# Reading a nanobody interface one change at a time

The target was a DUF739 family protein from Eubacteriales, possibly a single domain of it, and the binder was a 121-residue nanobody (VHH). The model could not place the starting design on the target with any certainty.

Target sequence: MSNEICFNYDKLKGKIKEKCDTHSNFAKQMGWSTTTMTAKINNSSDFSQSEIFKAVDILGLNTADISTYFFTPKV

Starting design: EVQLVESGGGLVQAGGSLRLSCAASGFTSTILATDWYRQAPGKQRVVVASISSGGDTYYSNSVKGRFTISRDNAKNTVYLQMNSLKPEDTAVYYCAARTLDEALRRFSQYWGQGTQVTVSS

The two are predicted to dock like this:
């Protein structure tokens, strides 16, 4: 799968703040280091399918909104 | 049966315009995004434009300002308006749909067969 599209994670970051308070708290629940968290949010590493669904469960997202949170292209 | 069918390709002189269409049918999964890729001979396939289900758009730097992606939900069709065409835009253009099956928690990607665009100088 091509990773040339960068994604806008602003809405995801907002939901993380709402549910987890900090990126560090969210990363702990994902089983990630802070380095991994930074790489994901800055488009240096992609979310895998399993990571997206783990995030959905942690943040209480509706699966109908996945494209909004994870696949909004960066302008 | 799931299908993506591209149309609108052809031969055009530099500076000209073409409008590509990608008609989607048979999808039972949610389409999260539709992408246009292109592949020039001997090169890897690269994304040139994308539109999300929410209407947000992406353009590669090589086409920004010249290409416009849009969607007609009533026709289940995504368009790529290509203006100010250059010889380096010559490629096979592919439509791709990224989908989610919510019940199975499975992402999939479907491809059309491609349409040739040739831009002569």
């Amino acid at each position: 799968m091509s990773n040339e599209i960068c994604f806008n994670y602003d809405k995801l970051k907002g939901k993380i703040k709402e549910k987890c308070d900090t990126h560090s708290n969210f990363a702990k629940q994902m089983g990630w280091s802070t380095t991994t968290m930074t790489a994901k949010i800055n488009n240096s590493s992609d979310f895998s399918q399993s990571e997206i669904f783990k995030a959905v469960d942690i943040l209480g997202l509706n699966t109908a909104d996945i494209s909004t949170y994870f696949f909004t292209p960066k302008v | 049966e799931v299908q993506l069918v591209e149309s609108g390709g052809g031969l055009v002189q530099a500076g000209g315009s073409l409008r590509l269409s990608c008609a989607a049918s048979g999808f039972t999964s949610t389409i999260l995004a539709t992408d246009w890729y292109r592949q020039a001979p001997g090169k890897q396939r690269v994304v040139v434009a994308s539109i999300s289900s929410g209407g947000d758009t992406y353009y590669s730097n090589s086409v920004k300002g010249r290409f416009t992606i849009s969607r007609d939900n009533a026709k289940n069709t995504v368009y790529l308006q290509m203006n100010s065409l250059k010889p380096e835009d010559t490629a096979v253009y592919y439509c791709a749909a990224r989908t989610l099956d919510e019940a199975l928690r499975r992402f999939s990607q479907y491809w059309g067969q491609g349409t040739q665009v040739t831009v002569s100088s």

Every structure and outcome here was computed, and none was measured in an experiment. Residues are numbered sequentially along each chain, without an antibody numbering scheme. Each variant made one change to the binder and was compared with the reference, the best design up to that point.

## 1. R105F

R105 in CDR3, which had no assignable contacts in the unsettled starting complex, became phenylalanine. The variant ranked worse, and the starting design remained the reference. Its placement was also uncertain, so no contact could explain the result.

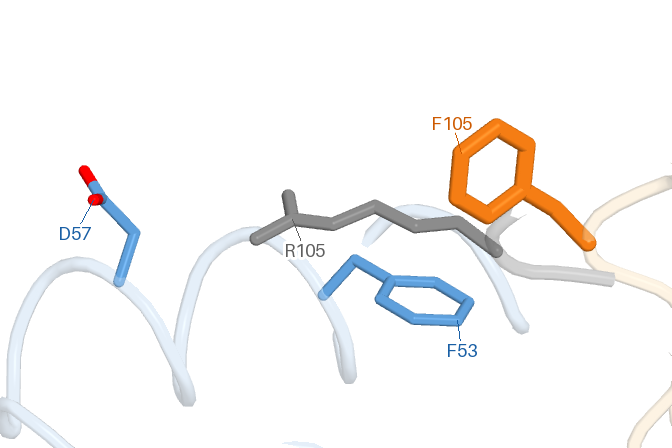
R105F near target F53 and D57, with the old side chain in gray, the new one in orange and target residues in blue. These views use one predicted model apiece and draw its polar contacts as dashes; the discussion ignores those that don't recur across predictions.

## 2. A33I

In CDR1, isoleucine replaced A33, which likewise had no reliable partners. Predicted affinity rose, and this variant became the reference. I33 rested against target P73, suggesting that the larger hydrophobic side chain gave the binder a foothold on the proline ring.

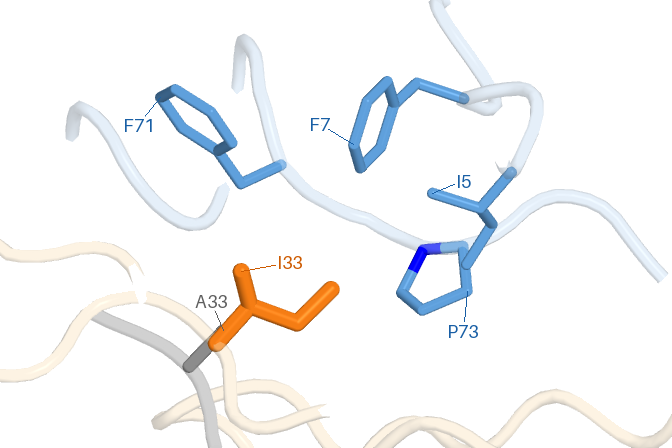
A33I with target I5, F7, F71 and P73.

## 3. L32E

Glutamate replaced L32 in CDR1, which lay against target S67 and F71 and hydrogen-bonded to S67 through its backbone. The variant was far inferior by the score and was dropped. The model no longer found a dependable placement, perhaps because a charged group was costly to bury beside the aromatic ring of F71.

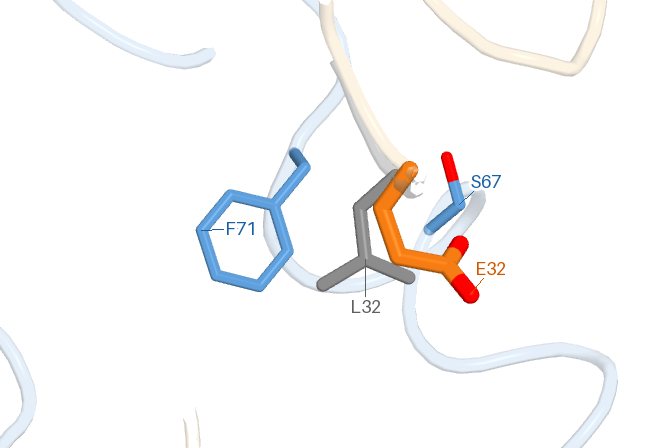
L32E, overlaid on the earlier design's pose, with target S67 and F71.

## 4. S53G

S53 in CDR2, which hydrogen-bonded to target S67, became glycine. By the model, this variant was more likely to bind, and the change was kept. G53 bonded to S67 through its backbone. Removing the side chain may have let the loop approach more closely or turn more comfortably.

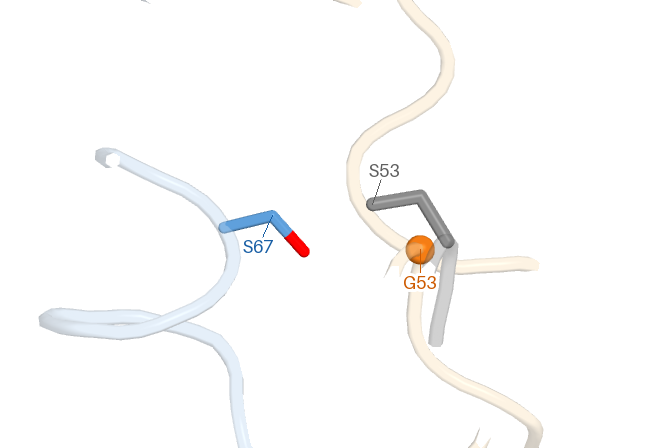
S53G beside target S67.

## 5. L32T

Threonine replaced L32, which now touched target I66 as well as S67 and F71. Predicted affinity fell, so leucine stayed. T32 kept the backbone bond to S67 and the contacts with S67 and F71, but missed I66. The shorter, more polar side chain probably filled this hydrophobic site poorly, and new contacts from binder Y37 and V47 to target E4 did not compensate.

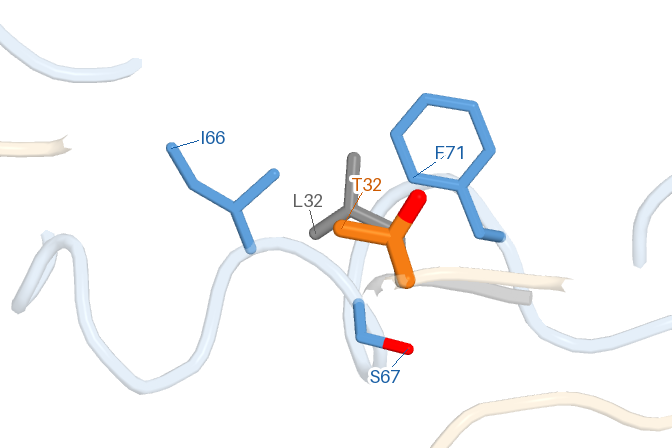
L32T with target I66, S67 and F71.

## 6. S52N

S52 in CDR2 only grazed target S67, F71, T72 and P73, and was changed to asparagine. The variant ranked better and became the reference. N52 hydrogen-bonded to T72 and the backbone of F71, while fitting against F71 and P73. Its amide apparently reached partners that serine could not. In the framework, binder Y37 and V47 gained hydrogen bonds to target E4 and N3, respectively, though binder L100 lost contact with target I66.

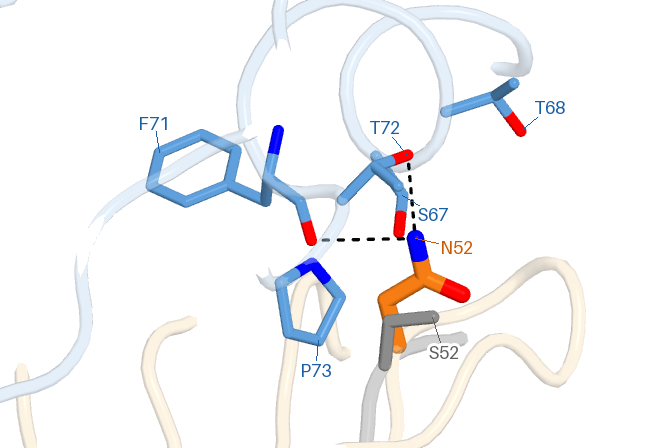
S52N among target S67, T68, F71, T72 and P73.

## 7. I33A

I33, now lying against target F71 and P73, was returned to alanine. Predicted affinity fell sharply, and isoleucine was retained. A33 made no consistent contact, binder L32 lost target I66, and binder Y37 lost target E4. The bulk of isoleucine seemed to support the interface well beyond its own position.

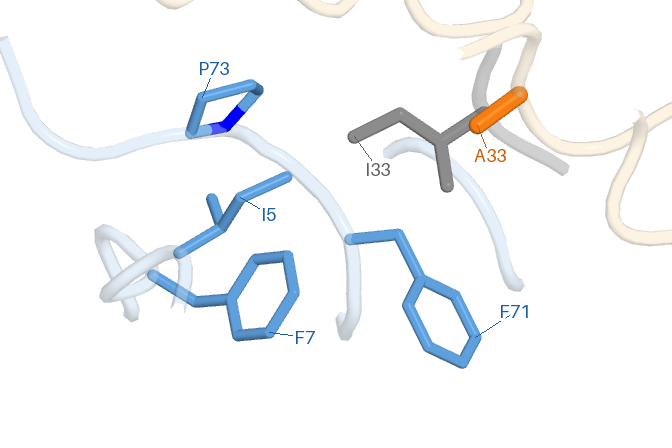
I33A with target I5, F7, F71 and P73.

## 8. R105N

Asparagine replaced R105, which formed a salt bridge with target D57, leaned on F53 and made a backbone hydrogen bond to Q49. The variant ranked about the same, leaving the reference unchanged. N105 kept the Q49 and F53 contacts without the salt bridge. Either that charge pair contributed little, or gains elsewhere, such as binder D56 against target P73, offset its loss.

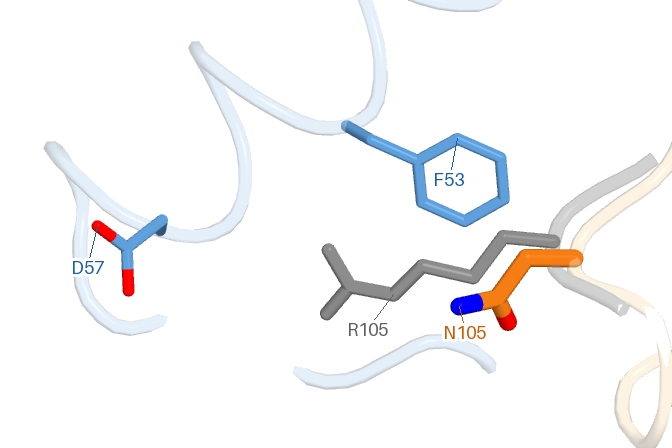
R105N near target F53 and D57.

## 9. E102S

E102 in CDR3, which rested on target T63, was shortened to serine. Predicted affinity held roughly steady, and the change was not adopted. S102 only brushed T63, and binder I33 lost contact with target P73. The glutamate's contact therefore appeared to matter little in this design.

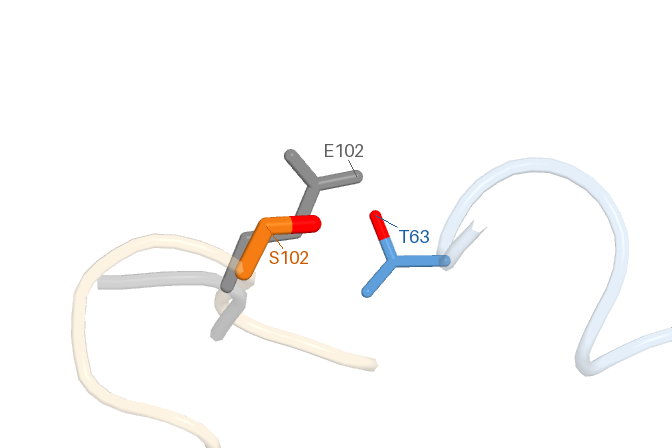
E102S beside target T63.

## 10. F107V

Valine replaced F107 in CDR3, which touched target Q49, I52, F53 and F71 and bonded to Q49 through its backbone. Superior by the score, this variant became the reference. V107 kept only the Q49 interactions, but binder R98 now met target F71 and binder L100 regained target I66. The large ring may have kept these neighbors from settling. The gain came even though binder V47 lost target I5 and binder R105 lost its bond to target Q49.

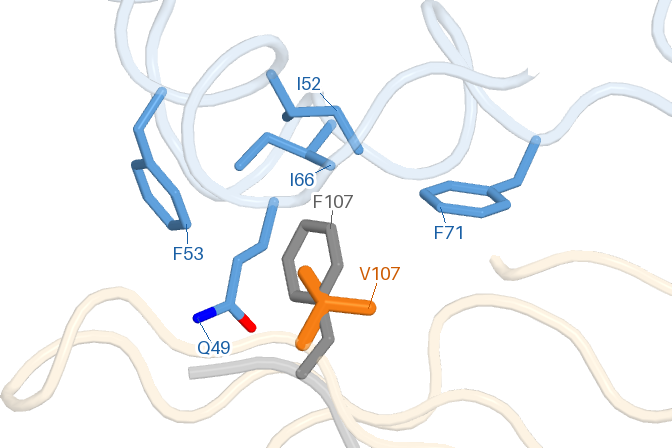
F107V with target Q49, I52, F53, I66 and F71.

## 11. L32H

L32, still against target I66, S67 and F71, became histidine. The model judged this variant far less likely to bind, and it was discarded. H32 touched I66 and F71 and hydrogen-bonded to S67, but the backbone bonds to S67 from binder positions 32 and 53 disappeared. Reaching I66 was evidently not enough, and the rigid, polar ring may have disturbed the neighboring loops.

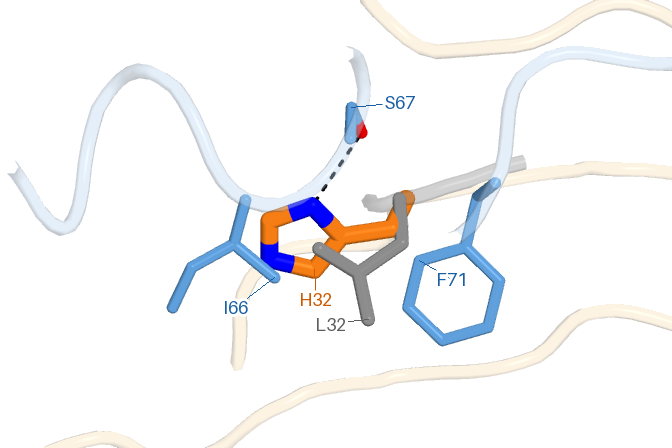
L32H with target I66, S67 and F71.

## 12. L32V

Valine was tried in place of the same leucine, with its contacts to target I66, S67 and F71. The variant ranked worse and was set aside. Like threonine, V32 kept S67 and F71 but fell short of I66. Because valine is nonpolar, this suggested that leucine's length and shape mattered along with its hydrophobicity.

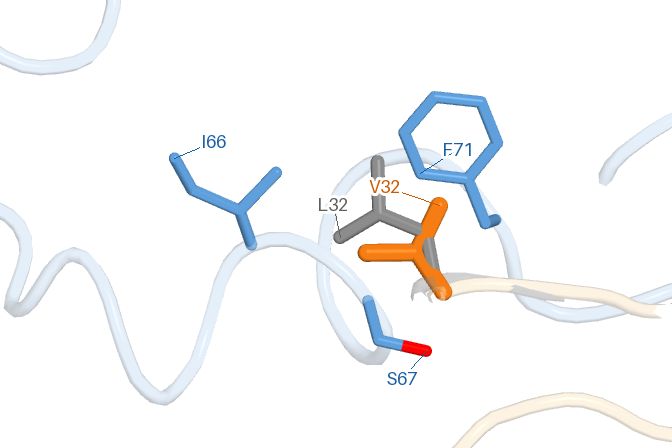
L32V with target I66, S67 and F71.

## 13. N52F

Phenylalanine replaced N52, which hydrogen-bonded to target F71 and T72 and touched P73. Predicted affinity fell steeply, so asparagine stayed. F52 lay against target F7, F71 and P73 but made neither hydrogen bond, and binder L32 and I33 also lost contacts. Aromatic packing was apparently a poor substitute for a compact polar group here.

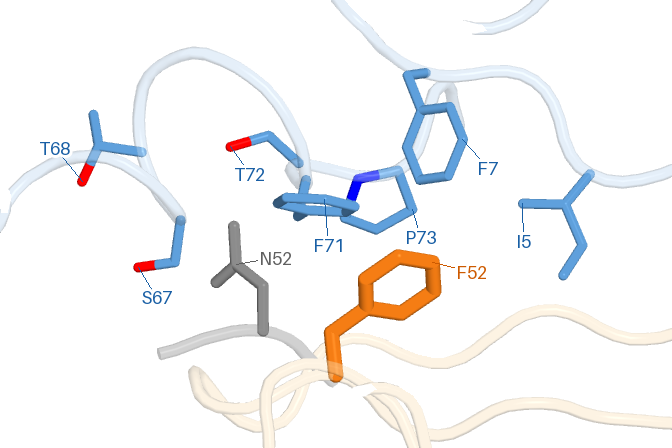
N52F with nearby target residues, including F7, F71, T72 and P73.

## 14. N52Q

N52, with its bonds to target T72 and the F71 backbone, was next lengthened by one methylene to glutamine. This variant ranked far worse and was not kept. Q52 bonded to target T68 and T72, the binder shifted, and its L32 no longer lay against target S67 or F71. The amide probably needed to sit at asparagine's distance from the backbone.

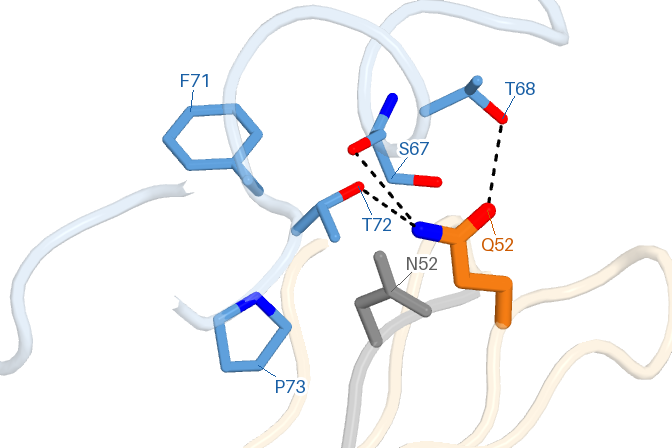
N52Q among target S67, T68, F71, T72 and P73.

## 15. Y58E

Y58 in CDR2, which contacted target I5 and P73, became glutamate. The result was inferior by the score, and the reference stood. E58 touched target P73, K74 and V75 but lost I5, and it formed no salt bridge with the lysine. Tyrosine's broad ring likely covered the nonpolar I5 and P73 surface better.

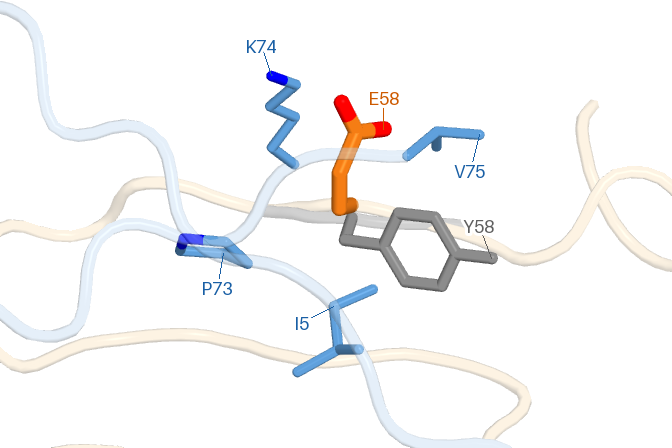
Y58E with target I5, P73, K74 and V75.

## 16. R98K

Lysine replaced R98 in CDR3, which lay against target F71. By the model, binding was about as likely as before, and arginine was retained. K98 made the same contact, suggesting that either long, positively charged side chain could serve.

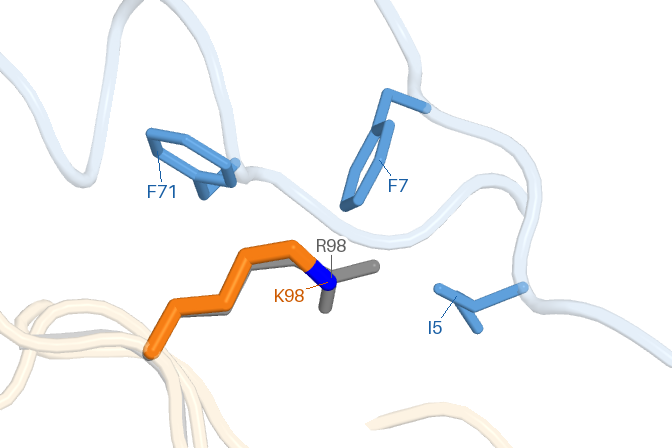
R98K with target I5, F7 and F71.

## 17. V107N

V107, which touched target Q49 and bonded to it through the backbone, became asparagine. The variant was far inferior by the score and was dropped. N107 kept both interactions, while binder I33 and R98 gained target F7, so the contacts did not explain the decline. One possibility was the cost of partly burying an amide without a bonding partner.

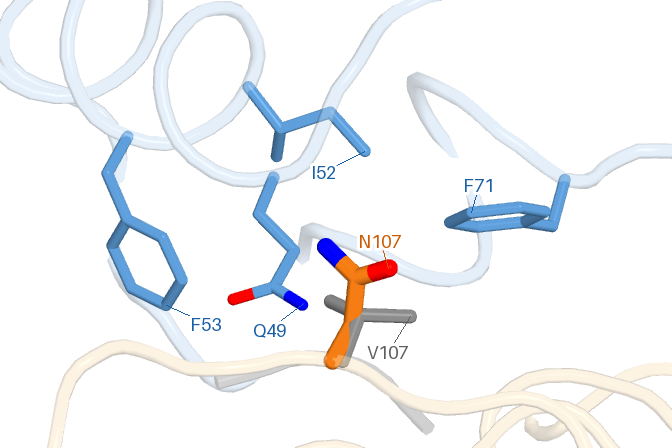
V107N with target Q49, I52, F53 and F71.

## 18. R106K

R106 in CDR3, in only glancing contact with target Q49 and F53, became lysine. Predicted affinity was essentially unchanged, and the reference stayed. K106 remained just as peripheral, which probably explained why a conservative change was tolerated.

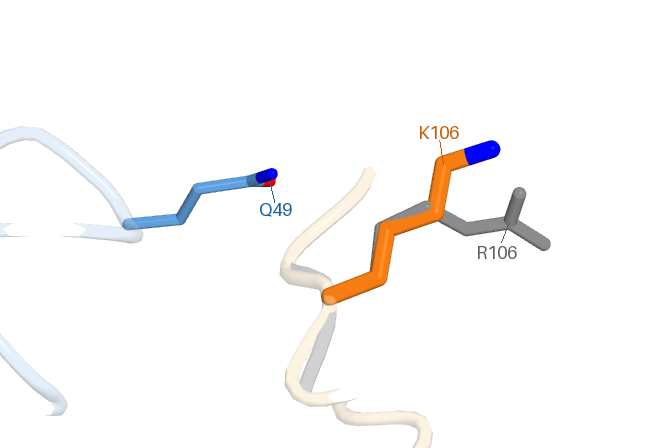
R106K beside target Q49.

## 19. R98M

Methionine replaced R98, which still rested on target F71. The variant ranked far worse and was not carried forward. M98 kept that contact, but framework Y37, Q44 and V47 lost interactions with target N3 and E4. Since lysine had been tolerated, positive charge or a polar tip seemed important, although no salt bridge was seen at this position.

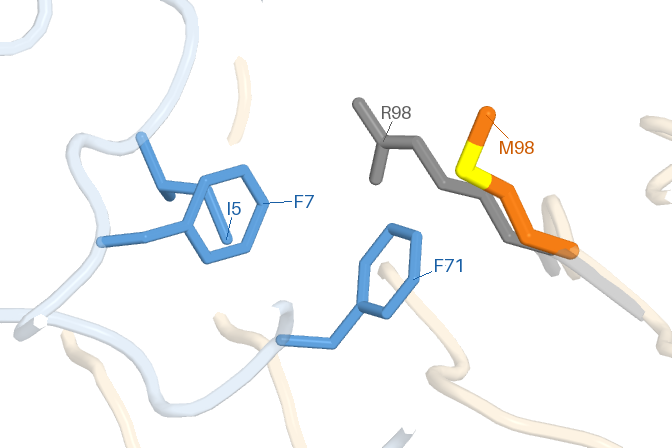
R98M with target I5, F7 and F71.

## The final design

The best design combined A33I, S53G, S52N and F107V. It ranked far better than the start, and its interface was predicted with confidence.

Final sequence: EVQLVESGGGLVQAGGSLRLSCAASGFTSTILITDWYRQAPGKQRVVVASINGGGDTYYSNSVKGRFTISRDNAKNTVYLQMNSLKPEDTAVYYCAARTLDEALRRVSQYWGQGTQVTVSS

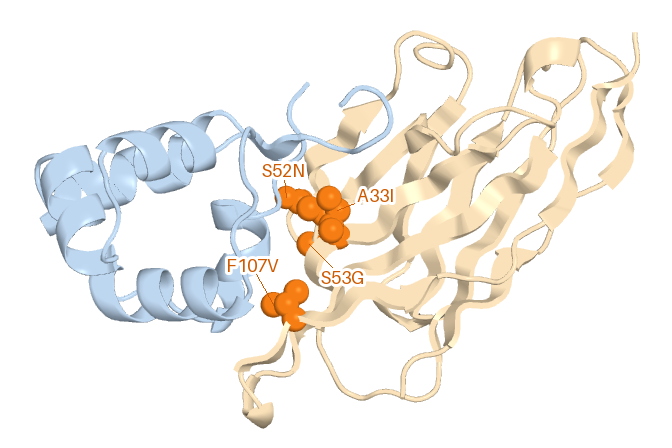
The whole final complex, with the target in pale blue, the binder in pale orange and the side chains that differ from the start as orange spheres.

## What this target wants from a binder

The predictions favored a close fit around target I66, S67, F71, T72 and P73. On the binder, this meant leucine at 32 for hydrophobic reach, isoleucine at 33 for bulk, asparagine at 52 for well-placed hydrogen bonds, and glycine at 53 for a backbone bond to target S67. Tyrosine was preferred to glutamate at 58, against target I5 and P73.

In CDR3, the model favored a long, positive side chain at 98 and a compact, nonpolar one at 107, while the changes E102S, R105N and R106K made little difference. Binder L100 lay against target F53 and I66, and framework Y37, Q44, V46 and V47 held target N3 and E4, though none of these binder positions was varied.

The predictions argued against short, polar or charged residues at binder position 32, alanine at 33, side chains larger than asparagine at 52, methionine at 98 and asparagine at 107. They also favored leaving room at 107, where valine ranked better than phenylalanine despite touching less of the target.